User: The target is a PIN domain-containing protein: MAYSGINFVLDLEACLYFSEAGGNLKAALFQRAKVERIAVPKEVFDQVRIFDKSLADEISESDIEIVELDSDVYVAACALNEIFMTSGHRLNAAANEKVPFIALVHCAQNGAKPPCHLVSGDNGLHSSSMRSLCAALKVPFMEVTSF

The starting nanobody, numbered sequentially along its chain, is: QVQLQESGGGLVQPGSSLRLSCAASGFVVRIYPLHWVRQAPGKGPEWVSSISGRGDYINYATSVKGRFSISRDNPSKTLYLQMNSLRPEDSAVYYCARGSPYSTTVTSGEYDYRGQGTQVTVSS

Predicted structure:
Amino acid sequence: MAYSGINFVLDLEACLYFSEAGGNLKAALFQRAKVERIAVPKEVFDQVRIFDKSLADEISESDIEIVELDSDVYVAACALNEIFMTSGHRLNAAANEKVPFIALVHCAQNGAKPPCHLVSGDNGLHSSSMRSLCAALKVPFMEVTSF
Amino acid sequence: QVQLQESGGGLVQPGSSLRLSCAASGFVVRIYPLHWVRQAPGKGPEWVSSISGRGDYINYATSVKGRFSISRDNPSKTLYLQMNSLRPEDSAVYYCARGSPYSTTVTSGEYDYRGQGTQVTVSS
Repeated sequence: MAYSGINFVLDLEACLYFSEAGGNLKAALFQRAKVERIAVPKEVFDQVRIFDKSLADEISESDIEIVELDSDVYVAACALNEIFMTSGHRLNAAANEKVPFIALVHCAQNGAKPPCHLVSGDNGLHSSSMRSLCAALKVPFMEVTSF
Repeated sequence: QVQLQESGGGLVQPGSSLRLSCAASGFVVRIYPLHWVRQAPGKGPEWVSSISGRGDYINYATSVKGRFSISRDNPSKTLYLQMNSLRPEDSAVYYCARGSPYSTTVTSGEYDYRGQGTQVTVSS
């Protein structure tokens, strides 16, 4: 599977954080991609292109992998959604759109060393943030400012 | 941390105009759809208007369409609501709220953060 052995998956806000931070941080991201496997989901990449075409072009010319969510990821997304609902929570539409990316990171854990992390700027404590959803679903999370 | 701070409310007469502002910080503001939601005393929240992160998709509740105008200025990280031809039934606390960054279309009012609100009172 294309995502086996990926170390980090970036979400949309994480990608654009590097564009807004600029300078040395963006250069460091691309240098890091030469030695660690960093991925962006295809749907996230398509959104990056809408918001920042220059960054999207740099990503596609870099060592950052653009990965598609396959049927196994969507099956895992359904299973994770079921776990969340049996814990007494209900996902609204905004939270539900994040679950497939969390599922990708979950699927990337199979045999991975070190663990794969979802990297995100959505680090709030409310139940629908990327941070909180990852915690509830026991998927490794990293704040983009710590990456 | 995510911060949304509304301002610009007040006491006005029917037919008046007000402009509400929402200062946003602590996140990449330009990727998030933003909403105005209002709540009158003794009532549940009512969605008012939404704008996409880029500002290219806008939607309004039927009750405000043609009178209210939503806009955003992404360099200043500020959301606006221009309210014209105000009516007593527009009286409420108005909240700015943050939606999901993964939506390409503006949907009614689902959000993960909202501000403290600003009071609008329209009284003759």

Model: Every structure and binding outcome here is a prediction, with no experimental measurement behind it.

User: What happens with Arg54Leu in the binder's CDR2 and Thr104Lys in CDR3?

Model: Computed binding goes up, and this variant becomes the parent for further substitutions. Arg54 rests against target Ile50 and Phe51, while Leu54 keeps only Phe51. Lys104 grazes target Glu97, where threonine has no steady contact. Leucine may suit the hydrophobic patch and lysine the nearby acid, but their effects cannot be separated.

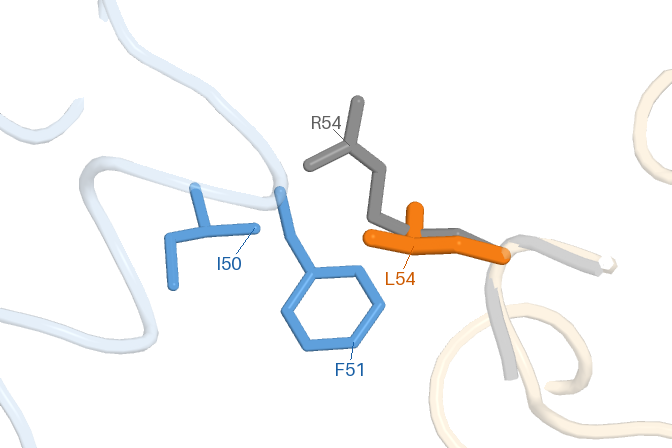
Arg54Leu beside target Ile50 and Phe51, with the old side chain gray, the new one orange and target residues blue. Here and below, any dashes link polar atoms that lie close in one sampled model; the discussion ignores those that don't recur across predictions.

User: What about Thr107Ile in CDR3?

Model: Predicted binding is essentially unchanged, so the parent stays. Neither side chain makes lasting contact with the target.

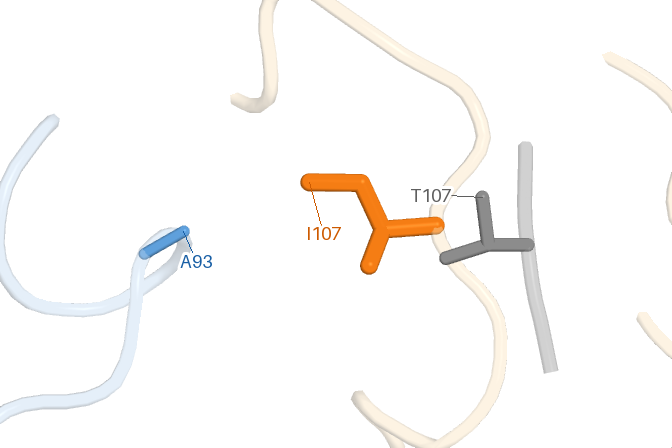
Thr107Ile, shown with target Ala93.

User: And Arg98Asn with Glu110Ser, both in CDR3?

Model: The pair scores below the parent. Asn98 loses arginine's slight contact with target Asp122. Ser110 still touches target Asn92 but trades glutamate's hydrogen bond there for one to the Ala93 backbone. Binder Tyr102 also loses its hydrogen bond to target Asp11, and contacts gained elsewhere apparently do not compensate.

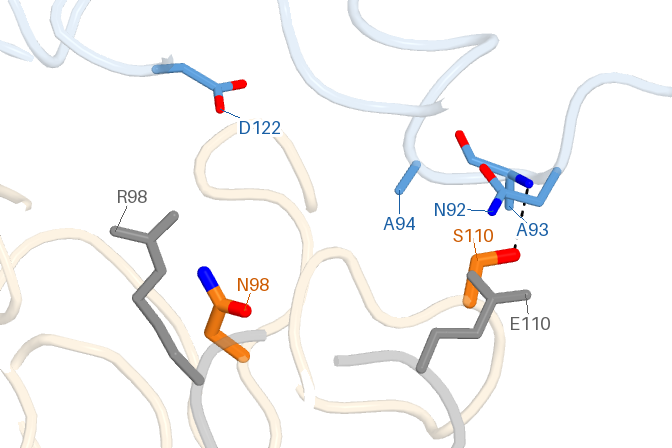
Glu110Ser and Arg98Asn with target Asn92, Ala93, Ala94 and Asp122.

User: How do Leu54Trp in CDR2 and Ser100Thr in CDR3 fare?

Model: Computed binding goes down sharply, and no reliable complex emerges. In the parent, Leu54 lies against target Phe51 and Ser100 against target Ala94. Both replacements add bulk, so crowding at either site is plausible.

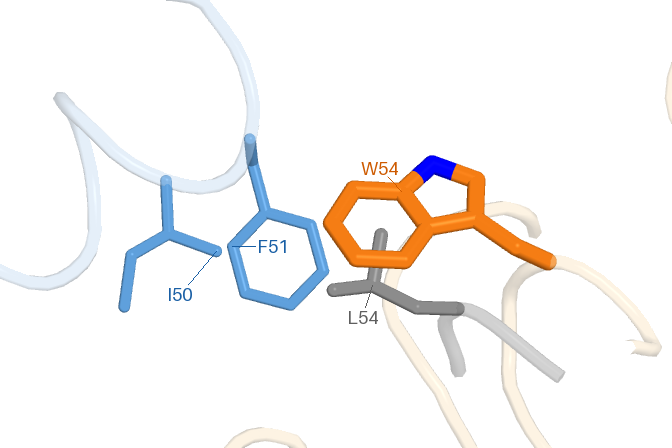
Leu54Trp with target Ile50 and Phe51.

User: What does Tyr32Arg do in CDR1?

Model: It is expected to hurt. Tyrosine leans on target Glu13 and hydrogen-bonds to it. Arginine forms salt bridges with target Glu13 and Asp122, but also approaches the positive Lys98. That repulsion, or the loss of the ring's packing, may outweigh the new charge pairs.

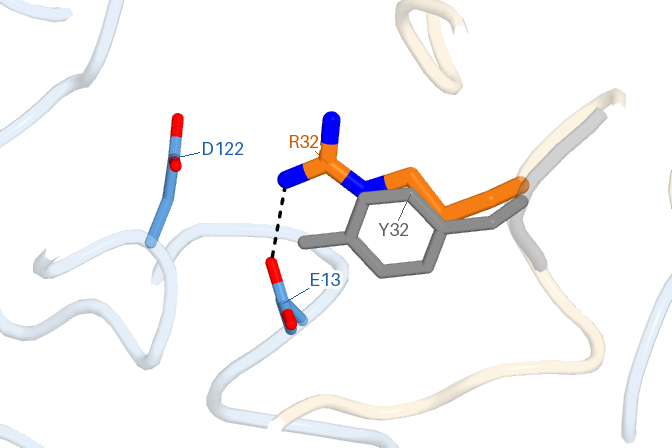
Tyr32Arg with target Glu13 and Asp122.

User: And Tyr102Arg in CDR3?

Model: Computed binding goes down. Tyr102 hydrogen-bonds to target Asp11 and the Leu12 backbone while nestling among Leu12, Glu97, Lys98, Phe101 and Met130. Arginine keeps only Glu97, forming a salt bridge. This partly hydrophobic pocket seems better served by an aromatic ring with a polar tip.

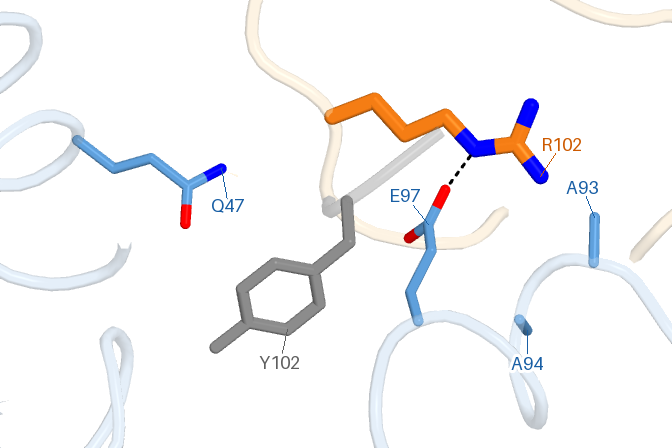
Tyr102Arg, with the old binder overlaid on the new pose, near target Gln47, Ala93, Ala94 and Glu97.

User: What if Tyr102Arg comes with Val28Ile in CDR1 and Glu110Arg in CDR3?

Model: That variant also scores below the parent. Ile28 preserves valine's contacts with target Glu13, Leu16, Tyr17 and Glu20. Arg102 touches target Glu97 and Phe101 but lacks tyrosine's hydrogen bonds, and Arg110 exchanges the bond to target Asn92 for contact with Ala93. Losing tyrosine probably contributes, since that substitution is unfavorable alone.

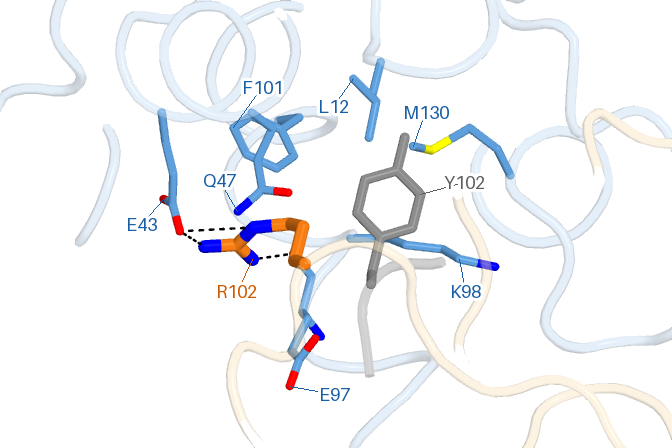
Tyr102Arg amid target residues including Leu12, Glu97, Lys98, Phe101 and Met130.

User: How about Asp112Asn in CDR3?

Model: It is expected to hurt binding. Asparagine keeps the hydrogen bond and packing with target His126 and removes a negative charge near target Asp122, which looks favorable. Binder Tyr102 does lose its packing against target Leu12, but the local contacts do not explain the result.

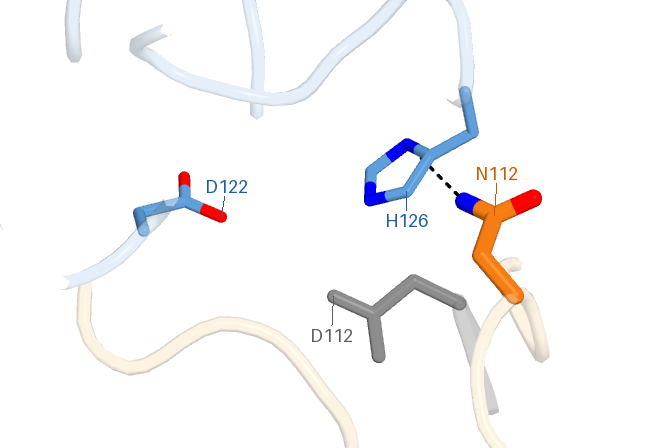
Asp112Asn with target Asp122 and His126.

User: What about Arg30Asn in CDR1 with Tyr102Trp and Asp112Thr?

Model: This variant scores far below the parent and has no trustworthy pose. It removes the charge that pairs Arg30 with target Glu20 and Asp52, the Tyr102 hydroxyl near target Asp11, and the aspartate bonded to target His126. No single substitution can be blamed.

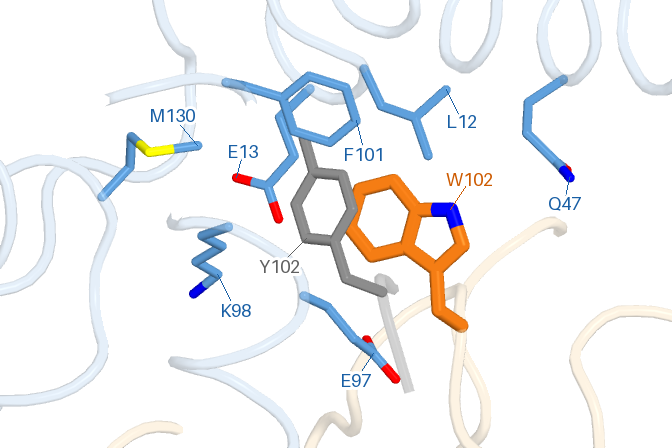
Tyr102Trp with target residues including Leu12, Lys98, Phe101 and Met130.

User: What does Ile31Gln do in CDR1?

Model: Computed binding drops steeply, leaving the binder without a dependable placement. Ile31 fits against target Leu12, Glu13, Leu16 and Phe51. A polar amide is probably a poor match for this mostly hydrophobic surface.

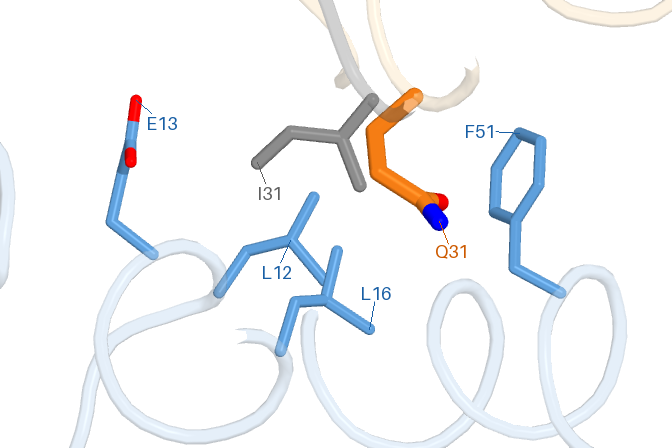
Ile31Gln with target Leu12, Glu13, Leu16 and Phe51.

User: And Ile31Val and Tyr32His, together with Ser103Tyr in CDR3?

Model: They score far below the parent, with no convincing complex. Valine shortens the hydrophobic side chain at 31, histidine alters the ring that engages target Glu13, and tyrosine adds bulk where Ser103 just brushes target Glu97. Any of these could disturb the fit.

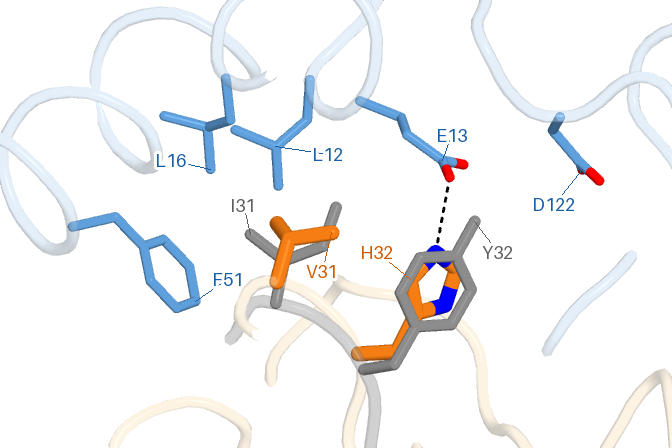
Ile31Val and Tyr32His with target Leu12, Glu13, Leu16, Phe51 and Asp122.

User: How does Arg30Met fare?

Model: It is expected to help, and this variant becomes the parent. Arginine's salt bridges to target Glu20 and Asp52 disappear, as does its hydrogen bond to the Phe51 backbone. Methionine settles against target Leu16, while binder framework residue Lys77 pairs with Glu20. The gain may come from extending hydrophobic contact while that acid still has a partner.

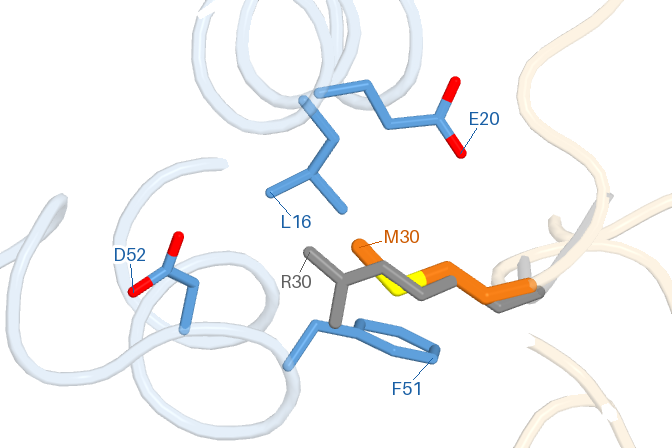
Arg30Met with target Leu16, Glu20, Phe51 and Asp52.

User: What about Asp112Gly?

Model: Computed binding goes down. Aspartate rests on target His126, whereas glycine makes no steady contact and may loosen the loop. As with asparagine, removing the charge near target Asp122 brings no net benefit, suggesting that aspartate has a role these contacts do not capture.

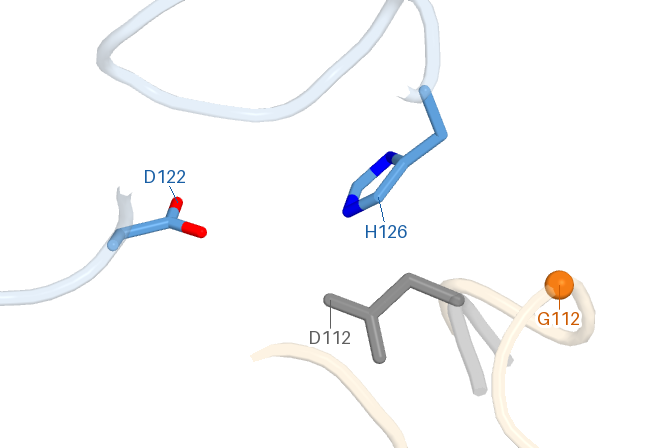
Asp112Gly with target Asp122 and His126.

User: And Tyr32Arg combined with Lys104Glu?

Model: The variant falls far below the parent in predicted binding, and its pose is unresolved. Tyr32, a partner of target Glu13, is lost, and an acid replaces the lysine lying against target Glu97. Repulsion there could add to the cost of Tyr32Arg, although its solo result comes from an earlier parent.

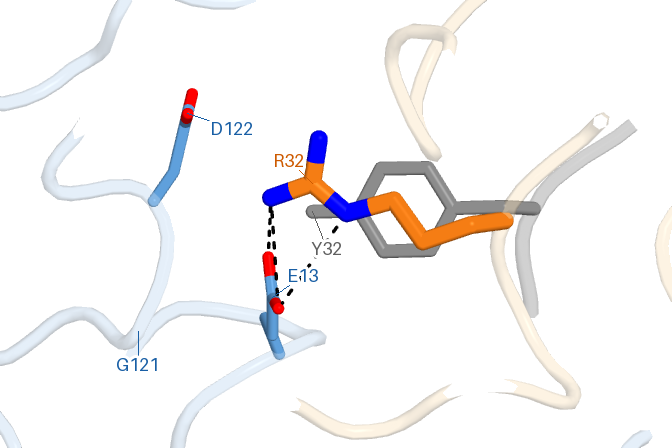
Tyr32Arg with target Glu13, Gly121 and Asp122.

User: What does Pro101Ile do in CDR3?

Model: It scores below the parent. Proline lightly touches target Leu12 and Gln47, and isoleucine grazes only Leu12. So small a contact change explains little; proline's rigidity may help position neighboring binder Tyr102.

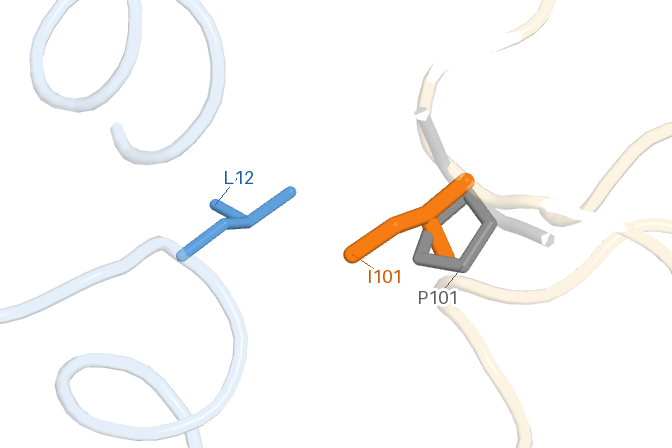
Pro101Ile with target Leu12.

User: How about Phe27Glu and Met30Leu in CDR1, plus Lys104Asn?

Model: These are expected to hurt badly, and no credible pose results. Phe27 skims target Glu13 and Glu20, so glutamate there may be repelled. The contacts of Met30 with target Leu16 and Lys104 with target Glu97 may also suffer, leaving the cause open.

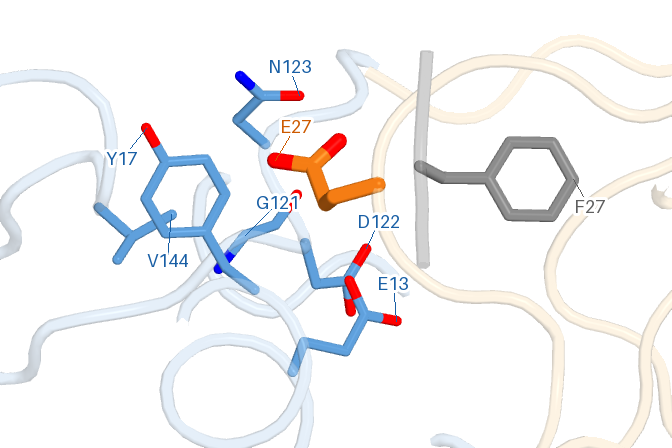
Phe27Glu with target residues including Glu13, Tyr17 and Asp122.

User: What happens with Gly55Ser and Tyr57Thr in CDR2 and Gly99Ser in CDR3?

Model: Computed binding goes up, making this the new parent. None of these positions steadily touches the target before or after, though binder Leu54 gains contact with target Ile50. An indirect effect on loop shape is plausible, but no individual substitution can take the credit.

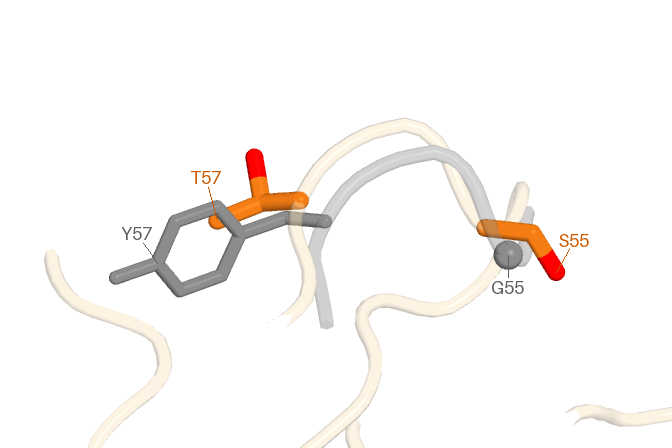
Gly55Ser and Tyr57Thr, with no target residue close enough to be drawn.

User: Which design is best overall?

Model: That latest parent, carrying Arg30Met, Arg54Leu, Gly55Ser, Tyr57Thr, Gly99Ser and Thr104Lys. It scores far above the starting design, and its predicted interface is moderately confident.

Its sequence is: QVQLQESGGGLVQPGSSLRLSCAASGFVVMIYPLHWVRQAPGKGPEWVSSISGLSDTINYATSVKGRFSISRDNPSKTLYLQMNSLRPEDSAVYYCARSSPYSKTVTSGEYDYRGQGTQVTVSS

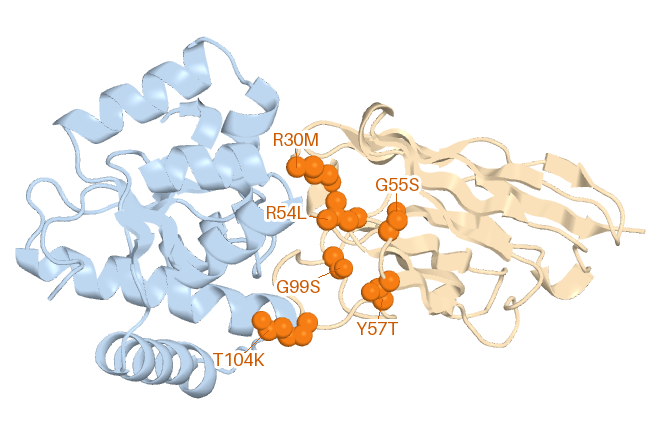
The whole final complex, with the target pale blue, the binder pale orange and side chains that differ from the start as orange spheres.

User: What does this target want from a binder?

Model: The predictions favor hydrophobic side chains over target Leu12, Leu16, Ile50 and Phe51, supplied by binder Val28, Met30, Ile31 and Leu54. They also favor two tyrosines that combine packing with hydrogen bonds: Tyr32 against target Glu13, and Tyr102 in the pocket by target Asp11, Phe101 and Met130.

Around that core, the best model pairs binder Lys77 with target Glu20, Arg98 with target Asp122, Glu110 with target Asn92, and Asp112 with target His126. Keeping Pro101 is favored too, as are Ser55, Thr57 and Ser99 as a group.

The predictions argue against glutamine at binder position 31, arginine in place of either tyrosine, and asparagine or glycine at 112. Extra bulk at 54 or 100 and acids at 27 or 104 are suspect, though seen only in combinations. Despite the target's many acidic residues, well-fitted packing is favored over arginine salt bridges at binder positions 30, 32 and 102.